# Designing a minibinder for a KwaB-like protein

An arginine on one of the target's helices marks this site, offering a binder both a charged tip to pair with and a long stem to lie against. The target is a Kiwa anti-phage protein KwaB-like domain-containing protein from Enterobacteriaceae, possibly just one domain of it. Every structure and outcome here is a computed prediction, and none comes from an assay.

Target sequence: MGFEQIIGIEKEFVENARSVLKVISDASIIDNIKILEEVILTNKTLQRTIASIAQKKNHENLSPDIIIKYQETLNIFEGAKLEEKNGRLVIKDASDARLLIKVLNDFYKQGVASGKYYGTNSGHIIDKKIIEINM

Starting binder: SHLSKKERVKILYNLRESIKNIEYDEMNQFVLQLDDDDDDDIDDKNPFLKASFDAMKTIEKMIKAILASDD

Modelled complex:
Amino acid sequence: MGFEQIIGIEKEFVENARSVLKVISDASIIDNIKILEEVILTNKTLQRTIASIAQKKNHENLSPDIIIKYQETLNIFEGAKLEEKNGRLVIKDASDARLLIKVLNDFYKQGVASGKYYGTNSGHIIDKKIIEINM
Amino acid sequence: SHLSKKERVKILYNLRESIKNIEYDEMNQFVLQLDDDDDDDIDDKNPFLKASFDAMKTIEKMIKAILASDD
């Protein structure tokens, strides 16, 4: 990296948030994407959170089926689910954006042995590549 | 004196990047546990997130100072 090209961390947070928002917009899962963009881009806390999601790239695997499953889980554990319109999610404010972020982070996990649910952002992805290398 | 300007900047940039990665993990944990009534200025509510952000800003100032004046 050339040292004339170093950007400030605040600008990096904004640029990463815009990158995530573009992927979400292209996935066509949000009915009112411009309102979501405004909520994120005017809220520094949400910008920093979205920037950290960009590093994990979980937002790149969104599907309607996964979102539908998460709506029921959100209703059970948060007492709220996101409004739907024409098969898409409606994001009205920062509270709605925080619920969407839990979906993007895959926040709810279920124990294999116990069947109990846990809420955590902690965890390393263990996938088929990692398991096959360790055989 | 025995480190070039470029080497000193690279070391500081790598340090900032390490702090950034640690902060991302704490940010996700902290924000997702806030309720809807919390204000949006998390720096006042989480001393670690404030300290890590301030440290990254300080490192950026050090880099700019090295680039601007040190030979």

The binder has 71 residues, with two helices joined by an acidic loop. That arginine is target Arg48. Each variant is built from the running best and compared with it. Replacements are always in the binder, and target residues are labelled as such.

## Leu24, Asp27 and Glu67

Problem: What happens with leucine in place of Tyr24, aspartate in place of Met27 and glutamate in place of Leu67?

Solution: The variant underperforms in silico, with no reliable pose. In the starting design, Tyr24 in the first helix lies against target Phe13, Ala51, Ser52 and Gln55, Met27 against target Arg48 and Thr49, and Leu67 in the second helix against target Phe3. A lost ring and added charges plausibly spoil this packing.

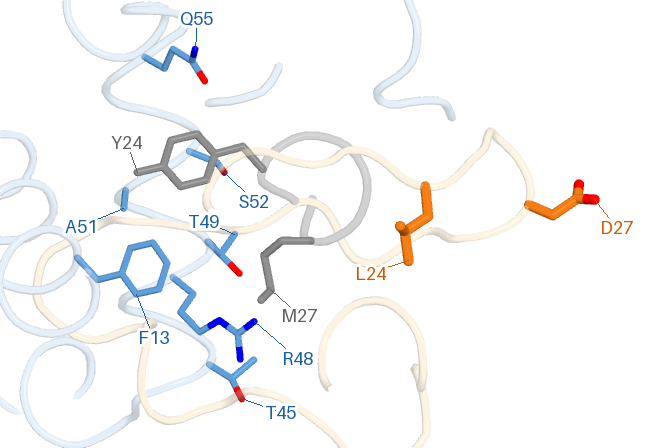
Leu24 and Asp27, laid onto the earlier pose near target Phe13, Arg48 and Gln55, with old side chains gray, new ones orange and target residues blue. Here and below, any dashes link polar atoms that lie close in one sampled model; the text follows the consensus of the predictions, so the two can differ.

## Ile32 and Asn43

Problem: What follows from isoleucine in place of Leu32 and asparagine in place of Asp43?

Solution: The pair is predicted to be harmless, but is not kept. Position 32 in the first helix trades packing on target Ile101, Lys102 and Phe107 for a backbone hydrogen bond to target Asn121. In the loop, Asn43 hydrogen-bonds to target Arg48 where aspartate forms a salt bridge, so that charge appears dispensable here.

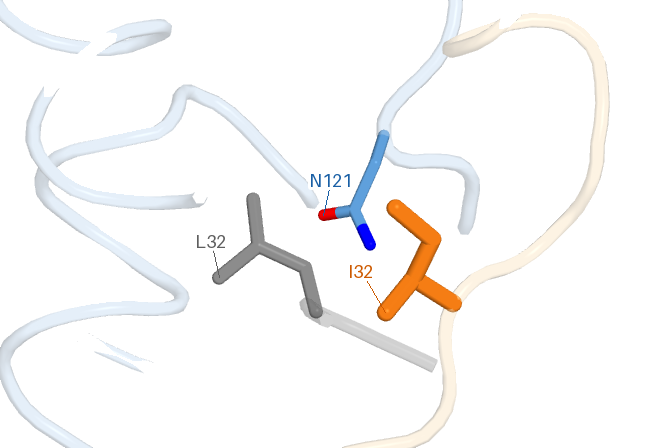
Isoleucine in place of Leu32 near target Asn121, with the old binder laid onto the new pose.

## Glu20 and Phe49

Problem: How does the binder fare with glutamate in place of Lys20 and phenylalanine in place of Leu49?

Solution: Predicted binding is about unchanged, and neither is kept. Lys20 in the first helix pairs with target Glu12, while Leu49 in the second only grazes target Arg48. Reversing the charge might be expected to hurt, but the pose is too uncertain to explain the tie.

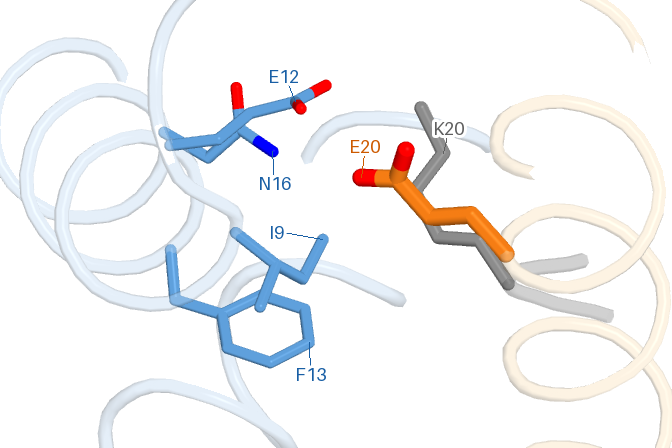
Glutamate in place of Lys20, with target Ile9, Glu12, Phe13 and Asn16.

## Arg23 and Gln32

Problem: What comes of arginine in place of Glu23 and glutamine in place of Leu32?

Solution: The variant is predicted to bind worse and has no dependable pose. Glu23 in the first helix forms a salt bridge with target Arg48, which another arginine could repel. Leu32 packs around target Ile101, but its share in the decline is unknown.

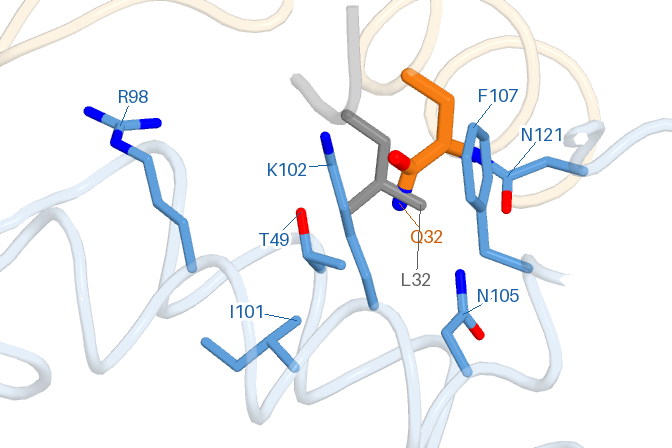
Glutamine in place of Leu32, near target Ile101, Lys102 and Phe107.

## Arg6, Glu25, Phe57 and Arg60

Problem: What is the effect of arginine in place of Lys6, glutamate in place of Asp25, phenylalanine in place of Lys57 and arginine in place of Glu60?

Solution: The set is computed to be unfavorable, and its pose is uncertain. The first two replacements, in the first helix, conserve charge. In the second helix, phenylalanine cannot reproduce the Lys57 salt bridge to target Glu10, and arginine cannot accept a hydrogen bond from the target Ile9 backbone as Glu60 can. No single cause is isolated.

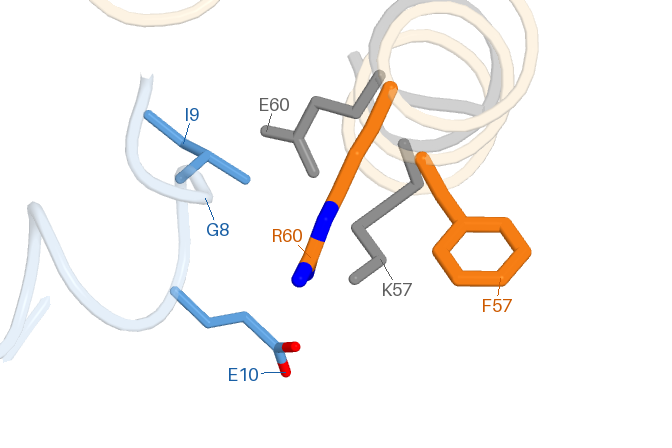
Arg60 and Phe57, laid onto the earlier pose near target Gly8, Ile9 and Glu10.

## Asn49 and Leu63

Problem: What about asparagine in place of Leu49 and leucine in place of Ile63?

Solution: A weaker binder is expected, with no trustworthy pose. The original residues, both in the second helix, merely brush target Arg48 and Ile6 respectively, so the contacts do not explain the loss.

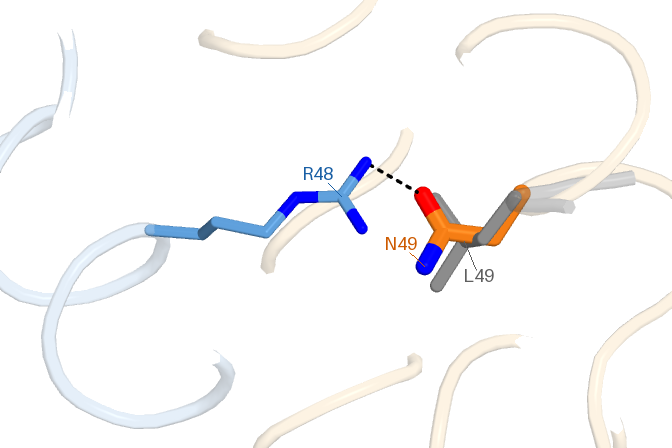
Asparagine in place of Leu49, with target Arg48.

## Leu27 and Met53

Problem: What results from leucine in place of Met27 and methionine in place of Phe53?

Solution: This variant outperforms the start in silico and becomes the running best with both replacements. Position 27 still packs against target Arg48 and Thr49, and position 53, in the second helix, against target Glu10, Phe13 and Arg48. The Leu49 backbone gains a hydrogen bond to target Arg48. Both positions stay hydrophobic, so a better fit of shapes may be responsible.

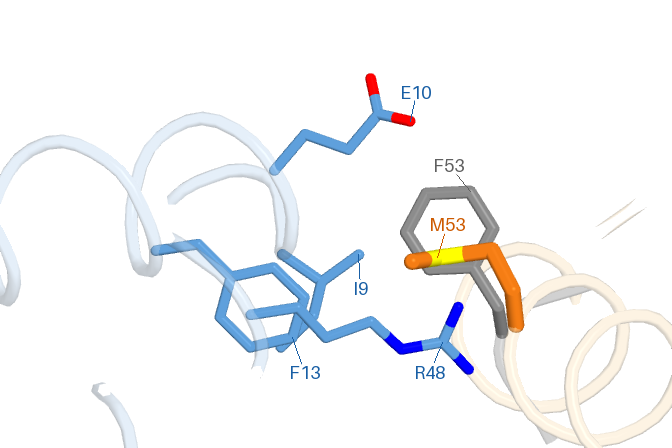
Methionine in place of Phe53, with target Ile9, Glu10, Phe13 and Arg48.

## Met3, Leu23, Gly32 and Arg60

Problem: What happens with methionine in place of Leu3, leucine in place of Glu23, glycine in place of Leu32 and arginine in place of Glu60?

Solution: The variant is predicted to bind better, and all four enter the running best. The pose shifts. Leu23 gives up the salt bridge to target Arg48 and covers target Ile9 and Phe13, a natural hydrophobic match. Arg60 lies along target Ile6 to Gly8, hydrogen-bonding to the Ile6 backbone, and Tyr24 gains a hydrogen bond to target Glu12. Gly32 makes only glancing contact, and Met3 near the binder's tip has no lasting partner. Credit cannot be divided among them.

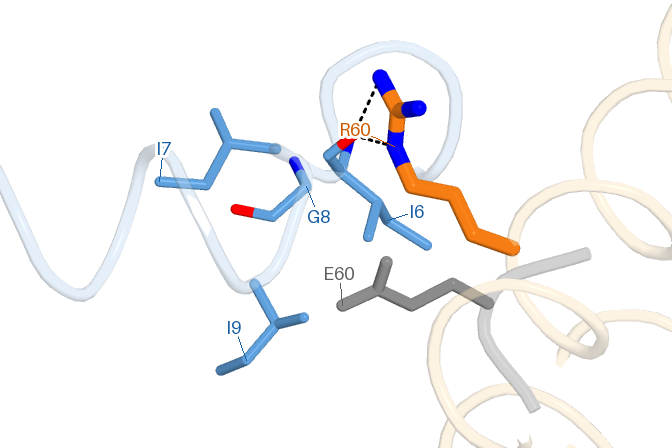
Arginine in place of Glu60, with target Ile6, Ile7, Gly8 and Ile9.

## Ala29, Tyr53 and Glu60

Problem: What follows from alanine in place of Gln29, tyrosine in place of Met53 and glutamate in place of Arg60?

Solution: The set is computed to be neutral and is not kept. Position 29 in the first helix trades packing on target Asn121 for a backbone hydrogen bond. Tyr53 still covers target Ile9, Phe13 and Arg48, and Glu60 bonds to the target Ile9 backbone instead of that of Ile6. Either charge seems workable at position 60.

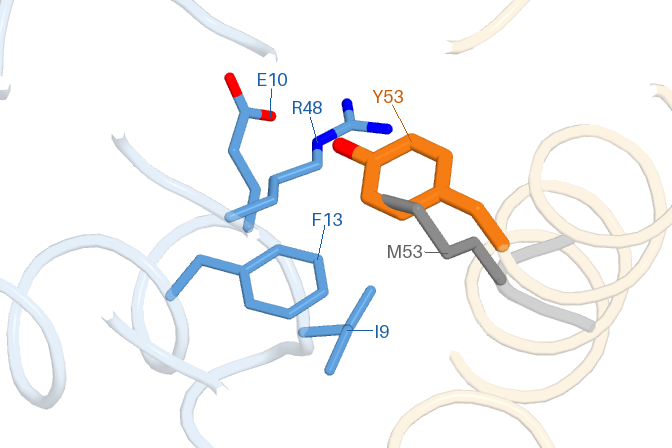
Tyrosine in place of Met53, with target Ile9, Glu10, Phe13 and Arg48.

## Leu24, Asp28 and Glu60

Problem: How does the binder fare with leucine in place of Tyr24, aspartate in place of Asn28 and glutamate in place of Arg60?

Solution: Together they are predicted to be harmful. Leucine lacks the hydroxyl with which Tyr24 bonds to target Glu12 and Asn16, and it loses target Phe13. Asp28 in the first helix gains a salt bridge to target Lys56 but drops hydrogen bonds to target Asn105 and Asn121. Glu60 again meets the target Ile9 backbone, as in the preceding tie, so suspicion falls on the other two.

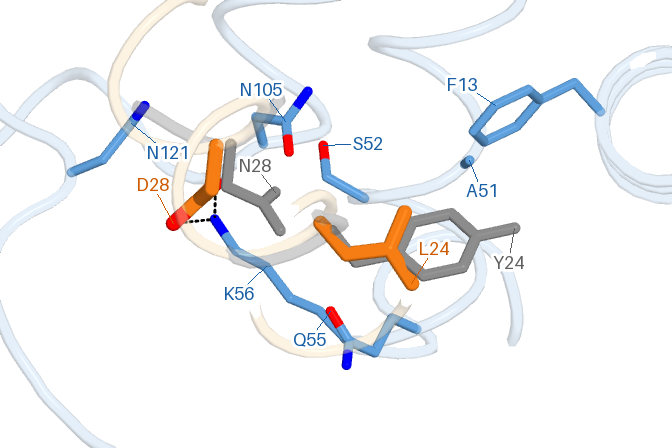
Leu24 and Asp28, with target Phe13, Gln55, Lys56 and Asn105.

## Ile15, Ile31 and Gly38

Problem: What comes of isoleucine in place of Leu15, isoleucine in place of Val31 and glycine in place of Asp38?

Solution: A stronger binder is expected, and the running best takes all three. Ile31, late in the first helix, keeps valine's contacts with target Thr49, Ile101, Lys102 and Asn105 and also reaches target Ile53, perhaps filling the space better. Gly38 hardly meets the target but may let the loop settle, since Asp40 now hydrogen-bonds to target Thr45. Position 15 has no lasting contact either way.

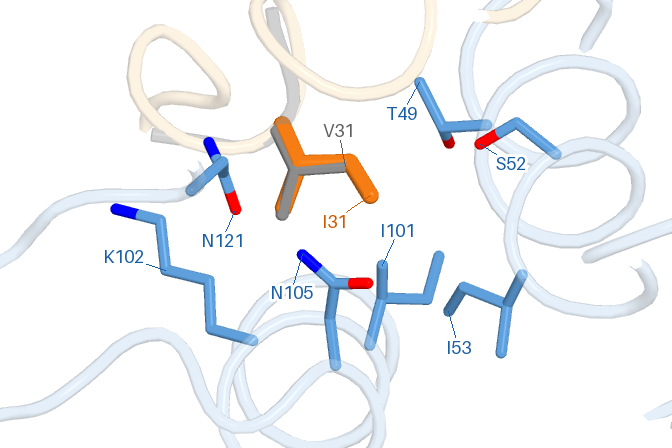
Isoleucine in place of Val31, with target Thr49, Ile53, Ile101 and Asn105.

## Phe29, Glu36, Arg57 and Glu63

Problem: What is the effect of phenylalanine in place of Gln29, glutamate in place of Asp36, arginine in place of Lys57 and glutamate in place of Ile63?

Solution: The variant is predicted to bind much worse. Arg57 keeps the salt bridge to target Glu10 but stops packing on target Ile9 and approaches the like charge of target Arg48. Glu63 sets an acid against hydrophobic target Ile6. These look likelier causes than Phe29 and the loop's Glu36, which retain the earlier contacts with target Asn121 and Arg98.

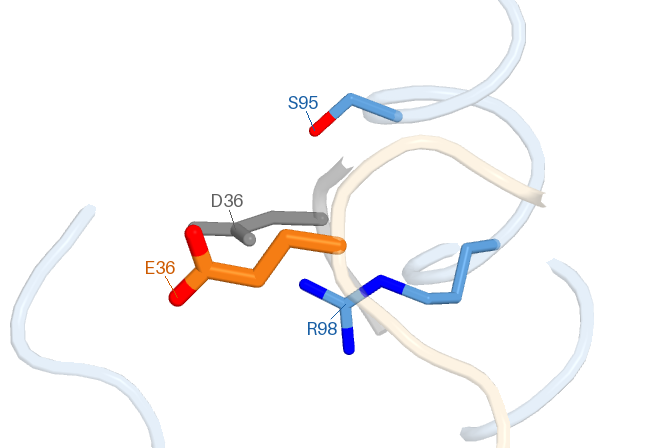
Glutamate in place of Asp36, with target Ser95 and Arg98.

## Trp13, Thr24, Ser36 and His60

Problem: What about tryptophan in place of Tyr13, threonine in place of Tyr24, serine in place of Asp36 and histidine in place of Arg60?

Solution: The set is computed to be strongly unfavorable. Threonine appears too short for the tyrosine's bonds and packing, and only skims target Gln55. Trp13 in the first helix exchanges target Phe3 for Met1, Ser36 nearly lets go of target Arg98, and His60 moves its backbone partner from target Ile6 to Ile7.

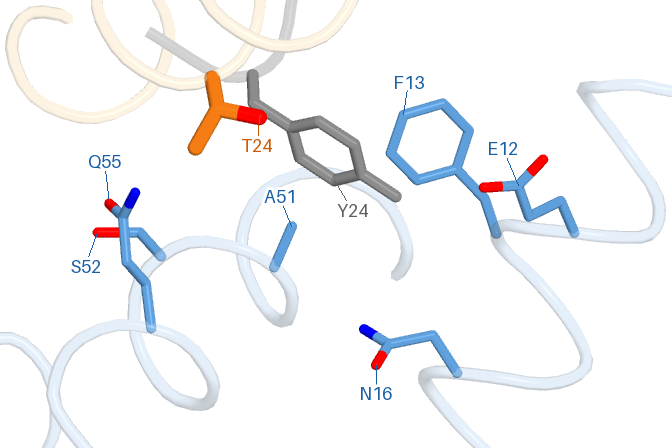
Threonine in place of Tyr24, with target Glu12, Phe13, Asn16 and Gln55.

## Phe23, Phe29, Thr42 and Ile67

Problem: What results from phenylalanine in place of Leu23, phenylalanine in place of Gln29, threonine in place of Ile42 and isoleucine in place of Leu67?

Solution: A far weaker binder is expected. Phe23 loses target Ile9, and neighboring Tyr24 loses its hydrogen bonds, suggesting that the added ring fits poorly. Phe29 moves from target Asn121 to Ser122. In the loop, Thr42 holds target Thr45 but releases Lys44, while Ile67 keeps target Phe3 but not Glu4.

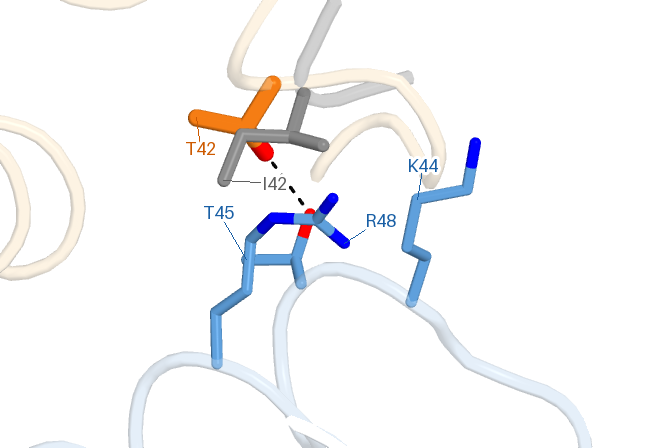
Threonine in place of Ile42, with target Lys44, Thr45 and Arg48.

## Leu10 and Asn42

Problem: What happens with leucine in place of Lys10 and asparagine in place of Ile42?

Solution: The variant underperforms badly in silico. Position 10 in the first helix only grazes target Phe3 either way. Ile42 packs on target Lys44 and Thr45, with a backbone hydrogen bond to the latter, whereas polar Asn42 makes no lasting contact. The isoleucine probably anchors the loop.

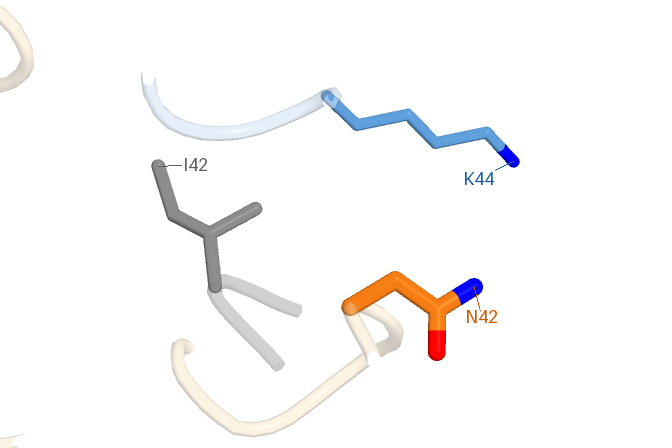
Asparagine in place of Ile42 near target Lys44, with the old binder laid onto the new pose.

## Leu16, Leu24 and Ser35

Problem: What follows from leucine in place of Arg16, leucine in place of Tyr24 and serine in place of Asp35?

Solution: These are predicted to be very harmful, and the pose is unreliable. Leucine side chains cannot supply the hydrogen bonds from Arg16, in the first helix, to the target Ile7 backbone or from Tyr24 to target Glu12 and Asn16. The loop's Asp35 bonds to target Arg98 through its backbone, which serine could in principle preserve.

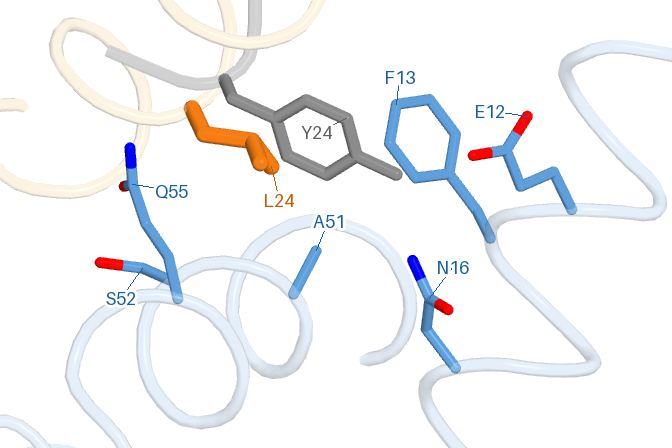
Leucine in place of Tyr24, with target Glu12, Phe13, Asn16 and Gln55.

## Ile34, Gly36, Gln60 and Arg67

Problem: How does the binder fare with isoleucine in place of Leu34, glycine in place of Asp36, glutamine in place of Arg60 and arginine in place of Leu67?

Solution: It is predicted to bind far worse. In the loop, position 34 leaves target Ile101 and Lys102 for Thr45 and Thr49, and Gly36 scarcely reaches target Arg98. Gln60 makes the same contacts as the tolerated Glu60, while Arg67 puts a charge beside target Phe3. Disturbances in the loop and at position 67 may add up.

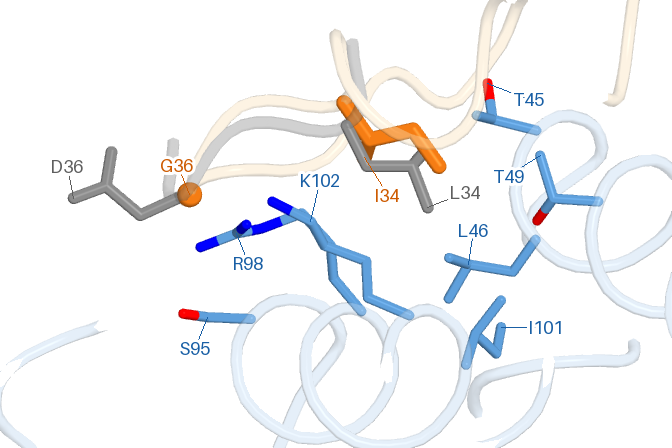
Ile34 and Gly36, with target Thr45, Thr49, Arg98 and Ile101.

## Ala24, Trp28, Glu39 and Arg57

Problem: What comes of alanine in place of Tyr24, tryptophan in place of Asn28, glutamate in place of Asp39 and arginine in place of Lys57?

Solution: The combination is computed to be highly unfavorable, with no credible pose. Alanine removes the ring that covers target Phe13, and tryptophan may be too bulky where Asn28 bonds to target Asn105. Lys57, the partner of target Glu10, also changes, while the loop's Asp39 only brushes target Thr45.

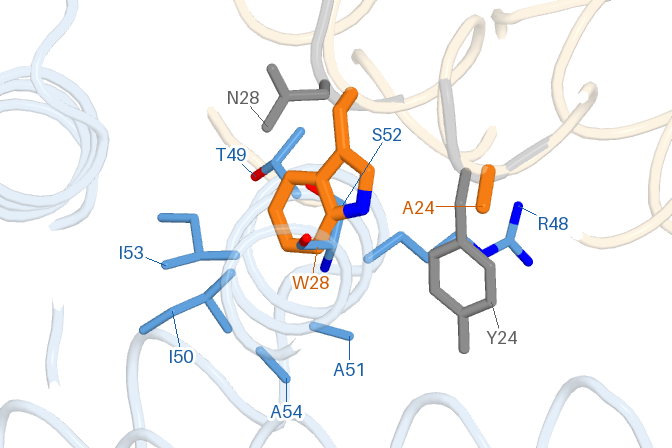
Trp28 and Ala24, laid onto the earlier pose near target Arg48, Ala51 and Ser52.

## Pro27, Gly28, Met42 and Val67

Problem: What is the effect of proline in place of Leu27, glycine in place of Asn28, methionine in place of Ile42 and valine in place of Leu67?

Solution: A much weaker binder is expected, and the pose shifts. Proline and glycine both tend to destabilize helices. Pro27 leaves target Phe13 and Arg48, Gly28 and Met42 have no lasting contacts, and Val67 retains only target Phe3.

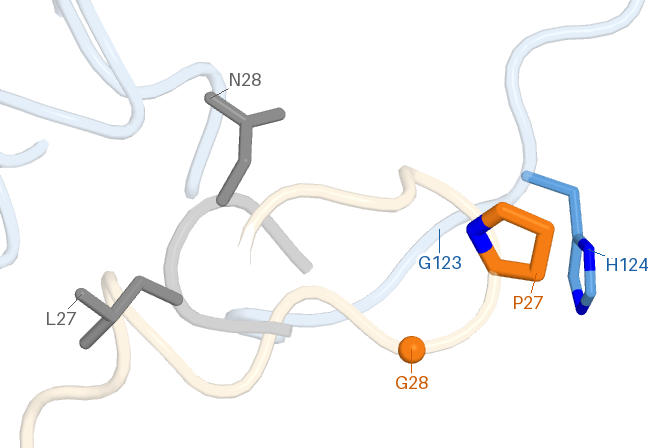
Gly28 and Pro27 near target Gly123 and His124, with the old binder laid onto the new pose.

## What this target wants from a binder

The overall best carries Met3, Ile15, Leu23, Leu27, Ile31, Gly32, Gly38, Met53 and Arg60. It is predicted to bind far better than the start, with a confidently modelled interface.

Final binder: SHMSKKERVKILYNIRESIKNILYDELNQFIGQLDDDGDDDIDDKNPFLKASMDAMKTIRKMIKAILASDD

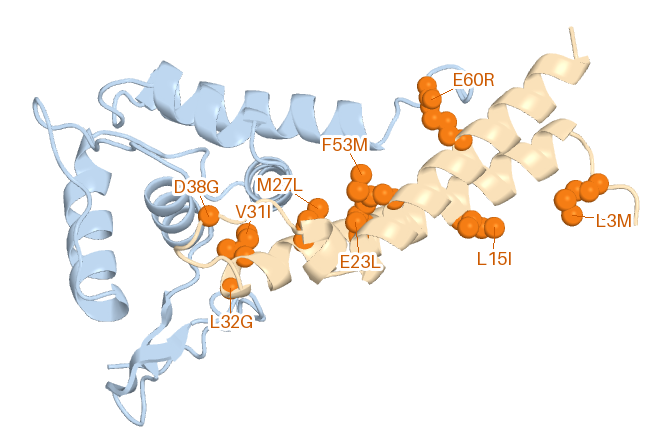
The final complex, with the target pale blue, the binder pale orange and side chains that differ from the start as orange spheres.

Because the replacements come in groups, advice on single positions is inferred. The predictions favor hydrophobic side chains over target Ile9, Phe13 and Arg48: leucine at binder positions 23 and 27, and methionine or perhaps tyrosine at 53. They favor Ile31 between target Ile53 and Ile101, Leu34 and Ile42 as loop anchors, and Tyr13, Ile63 and Leu67 around target Phe3 and Ile6.

Among polar contacts, they favor Tyr24, which combines ring packing with hydrogen bonds, and Asn28 beside target Asn105. Every variant replacing either underperforms in silico. Arg16 meets the target backbone, Lys57 pairs with target Glu10, and Asp36 rests on target Arg98. Position 60 appears to accept arginine or glutamate, and position 32 can do without a side chain.

The predictions argue against shrinking Tyr24, replacing Ile42, placing charges at 63 or 67, and putting helix breakers at 27 and 28.